Designing a minibinder against a Stage 0 sporulation protein A homolog

The target, a Stage 0 sporulation protein A homolog from Desulfosporosinus, or possibly one domain of it: MSEYILVVDDQFSVRLFIQNALEQFGYEVKAVASGSECLCLATSLHRPSLILLDQNMPGMTGLQVLAQMAQDDQAKNIPVIMISGEEDLEASARSLGVCEILSKPLDLDHFLKTVRATLEKGTAKS

The starting binder, 89 residues long: MSASKKLILFLLEKNKDYIDGLIIEPEGGKGVKIKITLKMPLSDKDKEVIKNKYKEAKKKIYKTDSIEEKLPTIAMLIVEILVLLKKKQ

In silico complex, binder last:
Amino acid sequence: MSEYILVVDDQFSVRLFIQNALEQFGYEVKAVASGSECLCLATSLHRPSLILLDQNMPGMTGLQVLAQMAQDDQAKNIPVIMISGEEDLEASARSLGVCEILSKPLDLDHFLKTVRATLEKGTAKS
Amino acid sequence: MSASKKLILFLLEKNKDYIDGLIIEPEGGKGVKIKITLKMPLSDKDKEVIKNKYKEAKKKIYKTDSIEEKLPTIAMLIVEILVLLKKKQ
Repeated sequence: MSEYILVVDDQFSVRLFIQNALEQFGYEVKAVASGSECLCLATSLHRPSLILLDQNMPGMTGLQVLAQMAQDDQAKNIPVIMISGEEDLEASARSLGVCEILSKPLDLDHFLKTVRATLEKGTAKS
Repeated sequence: MSASKKLILFLLEKNKDYIDGLIIEPEGGKGVKIKITLKMPLSDKDKEVIKNKYKEAKKKIYKTDSIEEKLPTIAMLIVEILVLLKKKQ
């Protein structure tokens, strides 16, 4: 089973943009539209190695997803990078264990460096 | 080559059955003219959707100084066109 990155964003074009940005460098990517789909995968047997989580989703926000992941013994260890246009979320996201917060519009070079660094820390620890 | 330029090239190669080419030209001030040549037509409805997305992209492009800073917005526009071209009604 290959490791994969999970992209979570309610906007299809955004999911496709991020998916293509990662796939050009050989990453395996799955993309879902909702926080509930994210939680389903994060608590499953084939968990992602990294979650790229949008804050502004209908129904369940990124912060709400983080809060629920923190309550699951296996999901809480999955590294999360939050992507947001809202600058004032940092304290809440950091308290829930997010690895990094990236602002929209994405600087793709910075984004890809952050993804690589986050995955390397995870593999070095496990 | 920047990650944004690589992404655009990757999108164009992966979707060569839908997109013929991309031309980016300077357009007064901080603006650029973006021409995306398609291998199949968009419906009039989809053309209107793209006109609105292009308008928003031009606003974002105008706020940046370098071509490199404009490329992520151009890549997003390509993605949005592909979504419409691949959608079946």

The target site is mostly helical. It has a hydrophobic stretch around Phe12, Leu16 and Phe17, a polar patch of Asn20, Glu23 and Gln24, and a region where Phe25 and Leu108 lie near Asp109 and the loop residues Leu106 and Asp107. The binder meets it with helices 1 and 3.

All structures and outcomes here are computed predictions, with no affinity measurements behind them. Each mutant is made from and compared with the current lead, initially the starting binder.

Problem: Is the F10W/P72Q mutant predicted to bind the target more strongly?

Solution: Yes, it is predicted to bind more strongly, and it becomes the current lead. On helix 1, Trp10 keeps the phenylalanine's contacts with target Asn20 and Gln24, reaches Glu23 and hydrogen-bonds to Asn20. On helix 3, Pro72 only grazes the target, whereas Gln72 rests against target Phe17 and hydrogen-bonds to the backbone of Leu106 and Leu108. Both new side chains offer hydrogen-bond donors, and either may account for the gain.

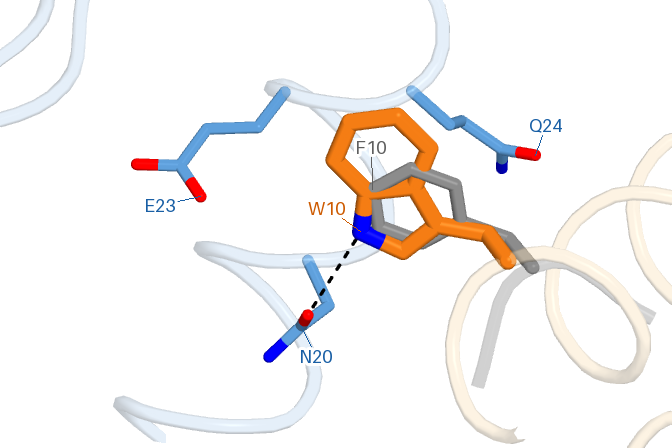
F10W, with the old side chain in gray, the new one in orange, and target Asn20, Glu23 and Gln24 in blue. The close-ups each come from a single predicted structure, whose polar contacts are dashed; only those that persist from model to model count as bonds in the text.

Problem: Is L11M/E68V predicted to be the better binder here?

Solution: No, it is predicted to be far worse. Met11 touches target Asn20 as leucine does, and Val68 removes a negative charge near target Asp109. However, binder Trp10 loses its hydrogen bond to target Asn20, which may contribute to the drop.

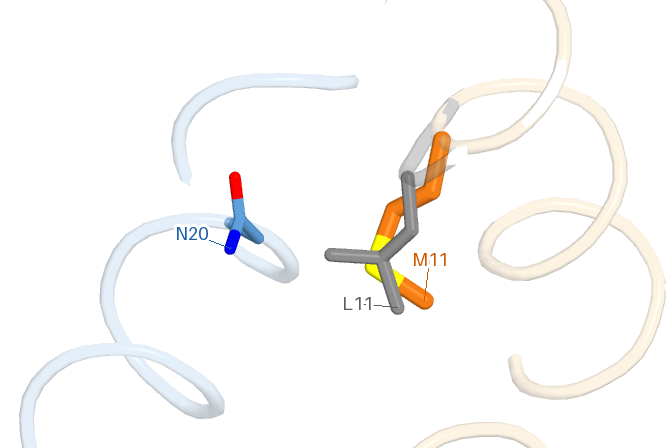
L11M beside target Asn20.

Problem: May I ask whether V79W/L82I is bad news for predicted binding?

Solution: Yes, very bad news, and the mutant cannot be placed reliably on the target. In the current lead, Val79 sits against target Ser13, Leu16 and Phe17, while Leu82 just brushes Leu16. Tryptophan may be too bulky for the valine's place.

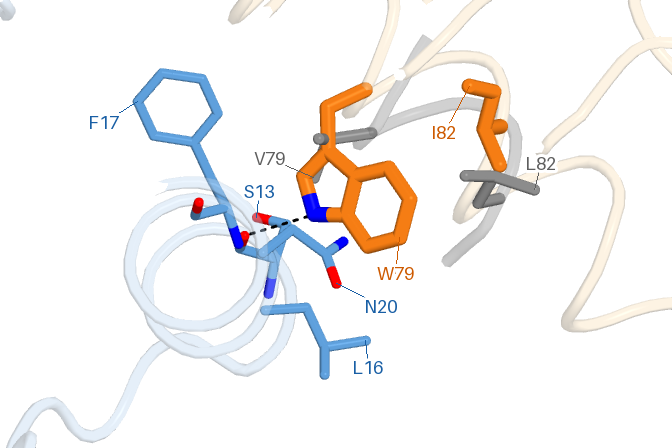
V79W/L82I with target Ser13, Leu16, Phe17 and Asn20.

Problem: Is L11Y/V79F predicted to bind more strongly?

Solution: No, it is predicted to bind far more weakly, with no trustworthy model of the complex. Rings replace binder Leu11, which meets target Asn20, and binder Val79. Crowding at position 79 is again plausible, though the tyrosine may also matter.

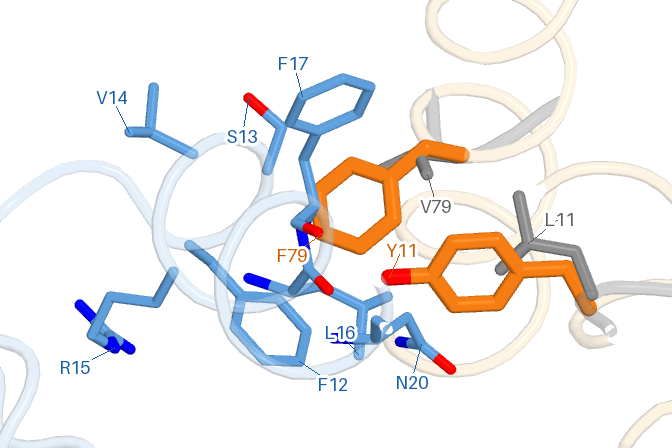
L11Y/V79F laid onto the current lead's pose, with target residues including Ser13, Leu16, Phe17 and Asn20.

Problem: Is A3K/M76K predicted to be the better binder?

Solution: No, it is predicted to be much worse. Binder Ala3 touches target Leu108, and Lys3 adds Phe25, Leu112 and a salt bridge to Asp109. On helix 3, Lys76 keeps the methionine's contact with target Phe17 but loses Ser13. Placing a charge against that hydrophobic ring may be costly.

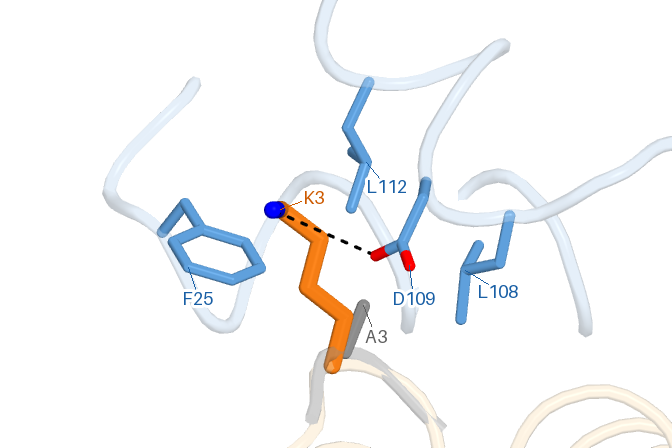
A3K with target Phe25, Leu108, Asp109 and Leu112.

Problem: Is L7S/E68Y expected to be bad news for binding?

Solution: Yes, the prediction is very bad news, and it leaves the binder's placement uncertain. Binder Leu7 spans target Phe17, Asn20, Ala21, Gln24 and Leu108, a space that small, polar serine probably cannot fill. The effect of Tyr68, replacing the glutamate near target Asp109, cannot be separated out.

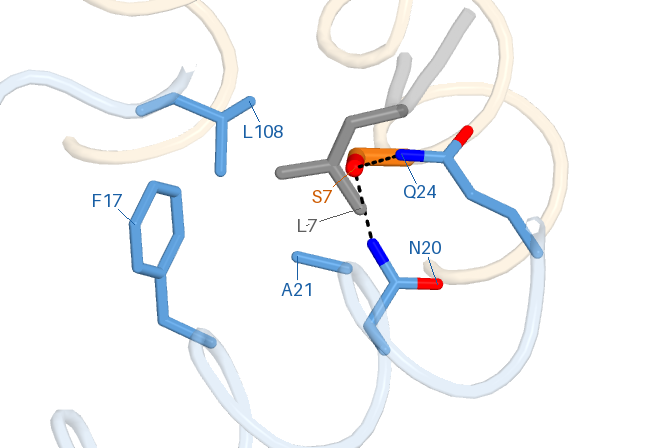
L7S with target Phe17, Asn20, Ala21, Gln24 and Leu108.

Problem: Is W10L/Q72I predicted to bind the target more strongly?

Solution: No, predicted binding is far weaker, and no dependable complex emerges. Neither new side chain can form hydrogen bonds, as binder Trp10 does with target Asn20 and binder Gln72 with the target backbone. Either loss could matter.

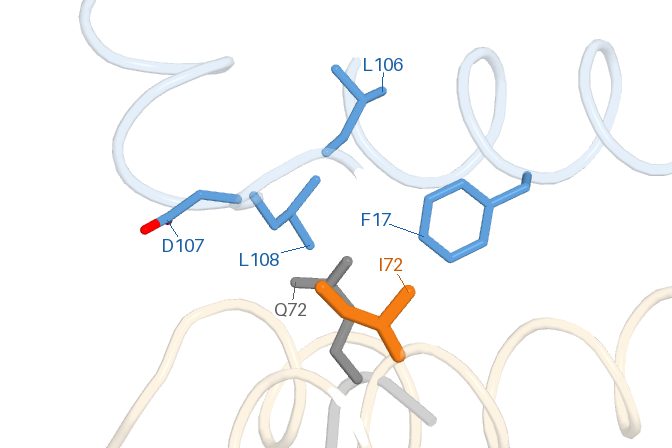
Q72I with target Phe17, Leu106, Asp107 and Leu108.

Problem: Is A3I/Q72V predicted to be the better binder here?

Solution: No, it is predicted to be far worse, and its new contacts are unclear. Isoleucine adds branched bulk where binder Ala3 meets target Leu108. Valine cannot reproduce the glutamine's hydrogen bonds to target Leu106 and Leu108, which again suggests that they are useful.

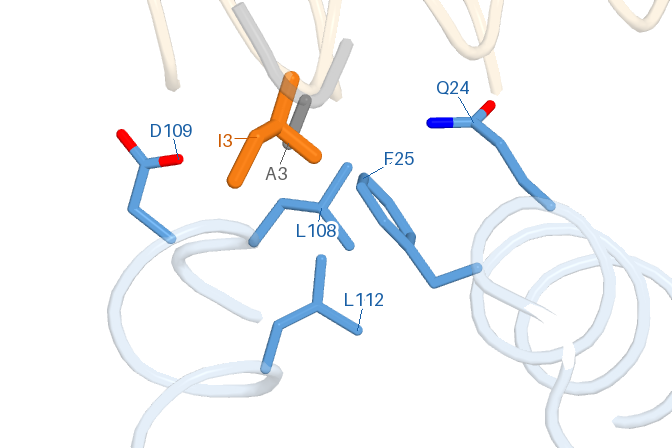
A3I with target Gln24, Phe25, Leu108, Asp109 and Leu112.

Problem: Might E68K/A75F be bad news for predicted binding?

Solution: Yes, very bad news, with no reliable bound arrangement. Lysine should in principle suit target Asp109 better than binder Glu68 does. Binder Ala75, however, lies just within reach of target Phe17, and there may be no room for another ring.

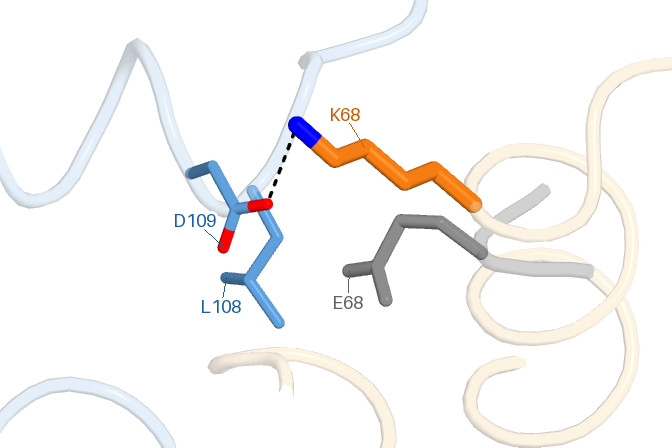
E68K near target Leu108 and Asp109.

Problem: Is A3V/V83K predicted to bind more strongly?

Solution: No, it is expected to bind much more weakly, and its position on the target is unresolved. Valine enlarges binder position 3 beside target Leu108. Lysine puts a charge where binder Val83 covers target Phe12 and Ser13. Either change could spoil the fit.

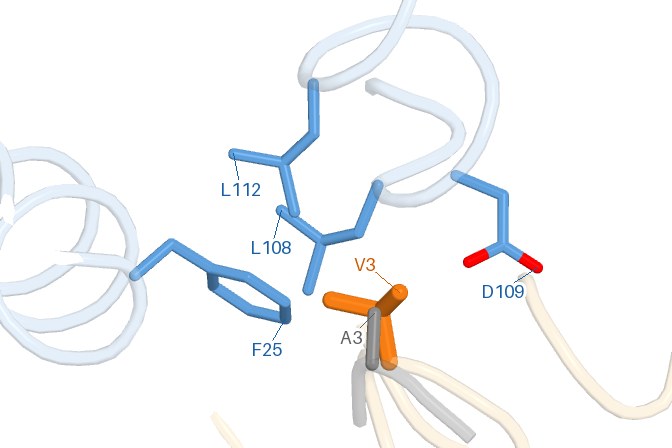
A3V with target Phe25, Leu108, Asp109 and Leu112.

Problem: Is K6E/V79I predicted to be the better binder?

Solution: No, it is predicted to be worse. Binder Lys6 lies against target Phe25, whereas the shorter Glu6 only skims Gln24 and Phe25. Ile79 keeps the valine's contacts with target Leu16 and Phe17 but loses Ser13. Reduced packing on either helix could explain the decline.

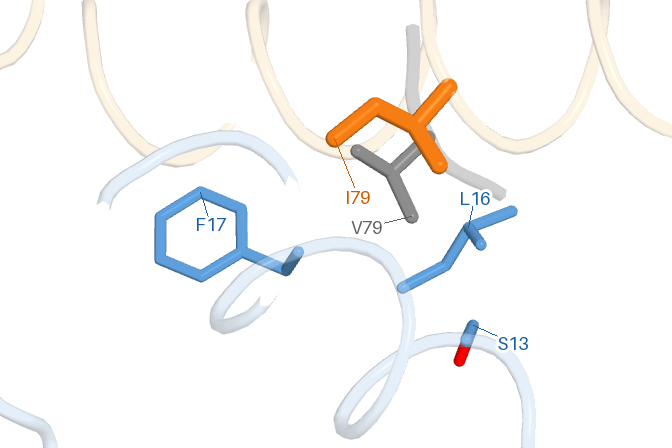
V79I with target Ser13, Leu16 and Phe17.

Problem: May I ask whether A3W/V83E is bad news for binding?

Solution: Yes, it is predicted to be very bad news, and no convincing complex forms. Tryptophan may crowd the spot where binder Ala3 meets target Leu108. Glutamate, like lysine earlier, replaces hydrophobic Val83 with a charge beside target Phe12.

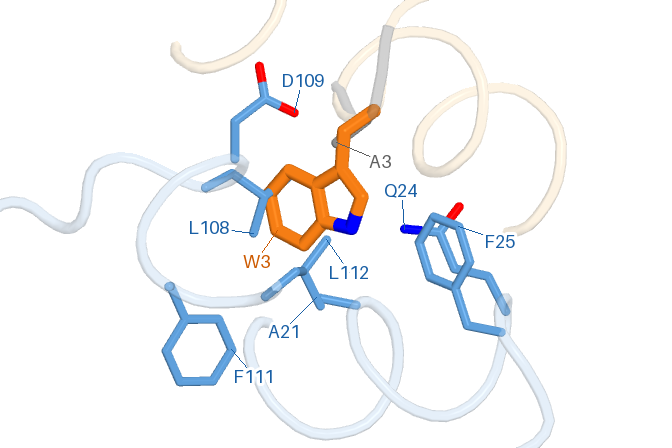
A3W laid onto the current lead's pose, with target residues including Phe25, Leu108, Asp109 and Leu112.

Problem: Is K6Y/W10T predicted to bind the target more strongly?

Solution: No, computed binding is far weaker. Tyr6 keeps the lysine's contact with target Phe25 and adds Gln24. Thr10 hydrogen-bonds to target Gln24 but gives up the tryptophan's contacts with Asn20 and Glu23. This polar patch seems to need the coverage of a broad ring.

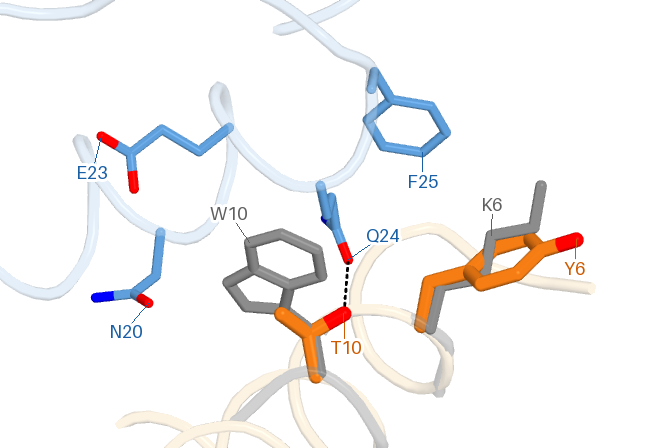
K6Y/W10T with target Asn20, Glu23, Gln24 and Phe25.

Problem: Is M76L/E80Q predicted to be the better binder here?

Solution: No, it is predicted to be far worse and cannot be positioned with confidence. Binder Met76 rests on target Ser13 and Phe17, while binder Glu80 hardly reaches Ser13. Both mutations are chemically modest, and these contacts do not explain so large a loss.

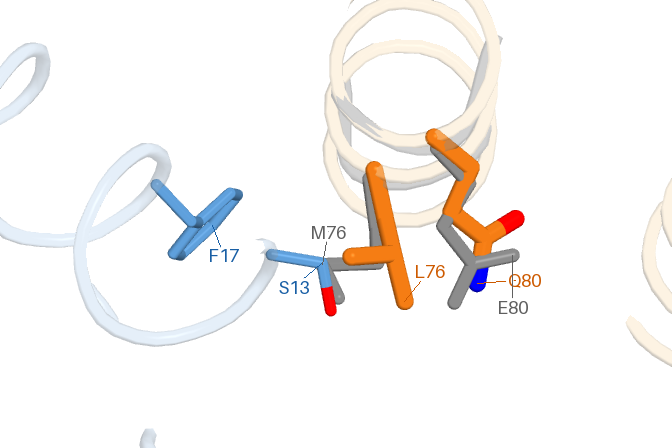
M76L/E80Q with target Ser13 and Phe17.

Problem: Is L7R/A75S expected to be bad news for binding?

Solution: Yes, the prediction is very bad news, with the bound geometry left in doubt. Arginine brings a charge to where binder Leu7 meets target Phe17, Ala21 and Leu108, and Ser75 adds a hydroxyl to the alanine near Phe17. That nonpolar surface probably suits such groups poorly.

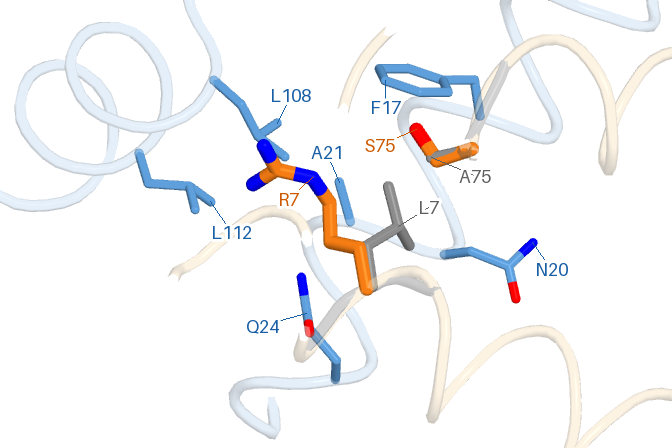
L7R/A75S laid onto the current lead's pose, with target residues including Phe17, Ala21 and Leu108.

Problem: Is A3L/E68R predicted to bind more strongly?

Solution: No, it is predicted to bind more weakly. Leu3 extends the alanine's contact with target Leu108 to Phe25, Asp109 and Leu112. Arg68 trades the glutamate's like-charge pairing for salt bridges with target Asp107 and Asp109. These contacts look favorable and leave the result unexplained.

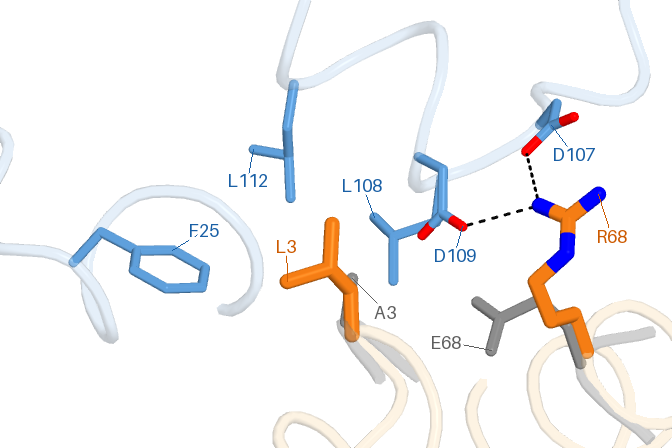
A3L/E68R with target Phe25, Asp107, Leu108, Asp109 and Leu112.

Problem: Is K6R/M76F predicted to be the better binder?

Solution: Yes, it is predicted to be better, and both mutations join F10W/P72Q in the current lead. Arg6 keeps the lysine's contact with target Phe25 and adds packing and a hydrogen bond with Gln24. Phe76 covers target Val14 as well as the methionine's partners, Ser13 and Phe17. The added hydrogen bond, the ring's wider hydrophobic surface or both may be responsible.

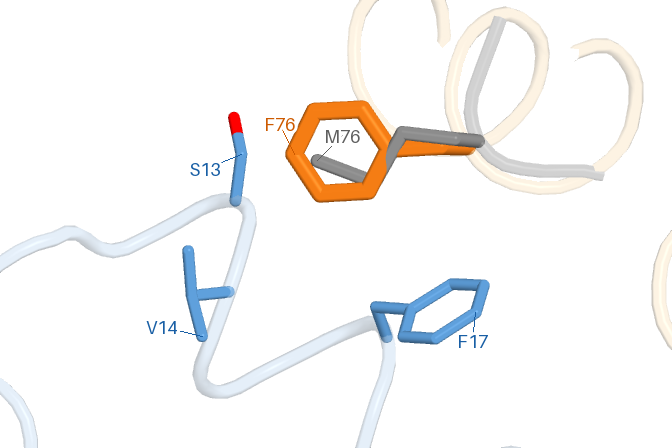
M76F with target Ser13, Val14 and Phe17.

Problem: Might A3R/L11M be bad news for predicted binding?

Solution: Yes, it is bad news. In the current lead, Ala3 touches target Leu108 and Asp109, with a backbone hydrogen bond to the latter. Arg3 exchanges that bond for a salt bridge and reaches target Phe25, but approaches the like charge of target Arg116. Met11, like leucine, touches target Asn20. Losses along helix 1 may explain the outcome: binder Arg6 and Trp10 give up their hydrogen bonds, and binder Leu7 leaves target Leu108.

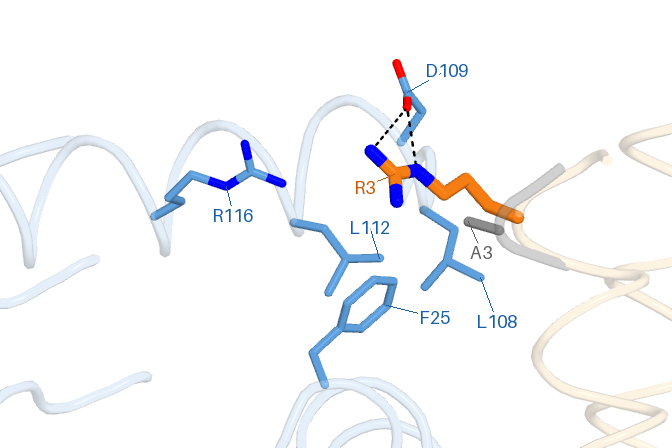
A3R with target Phe25, Leu108, Asp109, Leu112 and Arg116.

Problem: Is W10Y/E69K predicted to bind the target more strongly?

Solution: Yes, it is predicted to bind more strongly, and it becomes the current lead. Tyr10 lies across target Asn20, Glu23 and Gln24. It lacks the tryptophan's hydrogen bond to Asn20, but binder Lys14 now makes one. On helix 3, Glu69 has no lasting target contact, whereas Lys69 grazes target Leu106 and Asp107. The ring's fit or a positive charge near Asp107 could each help.

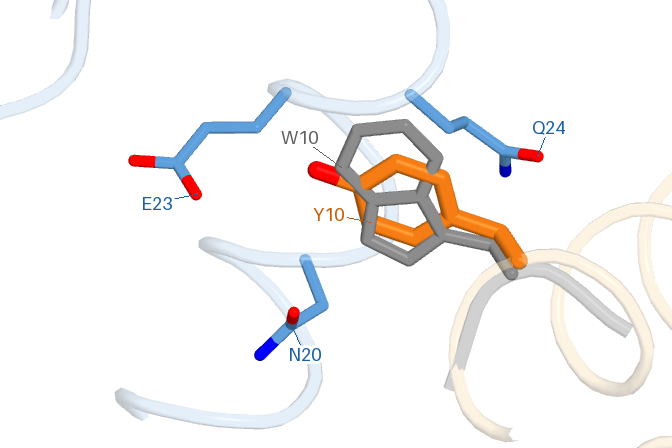
W10Y with target Asn20, Glu23 and Gln24.

The best design overall carries K6R/F10Y/E69K/P72Q/M76F. It is predicted to bind far better than the starting binder, and its interface is modelled with confidence.

Its sequence: MSASKRLILYLLEKNKDYIDGLIIEPEGGKGVKIKITLKMPLSDKDKEVIKNKYKEAKKKIYKTDSIEKKLQTIAFLIVEILVLLKKKQ

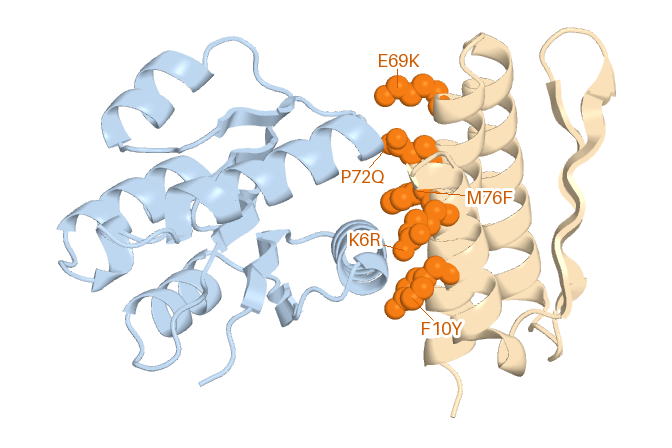
The whole final complex, with the target in pale blue, the binder in pale orange and the side chains that differ from the start as orange spheres.

What does this target want from a binder? Every mutant pairs two mutations, so preferences at single positions are inferences. Around target Phe17, the predictions favor well-fitted hydrophobic side chains: binder Leu7, Phe76 and Val79, with small Ala75 alongside and Val83 against target Phe12. Over target Asn20, Glu23 and Gln24, they favor an aromatic ring at binder position 10, supported by Leu11 and the hydrogen-bonding Arg6 and Lys14. They also favor binder Gln72 for reaching the target backbone at Leu106 and Leu108, perhaps helped by binder Lys69.

The predictions argue against enlarging binder Ala3, Ala75 or Val79, placing charges at positions 7, 76 or 83, shrinking Leu7, or giving up the ring at 10 or the amide at 72. Salt bridges to target Asp109 are no guarantee either, since every mutant that gains one is predicted to bind worse.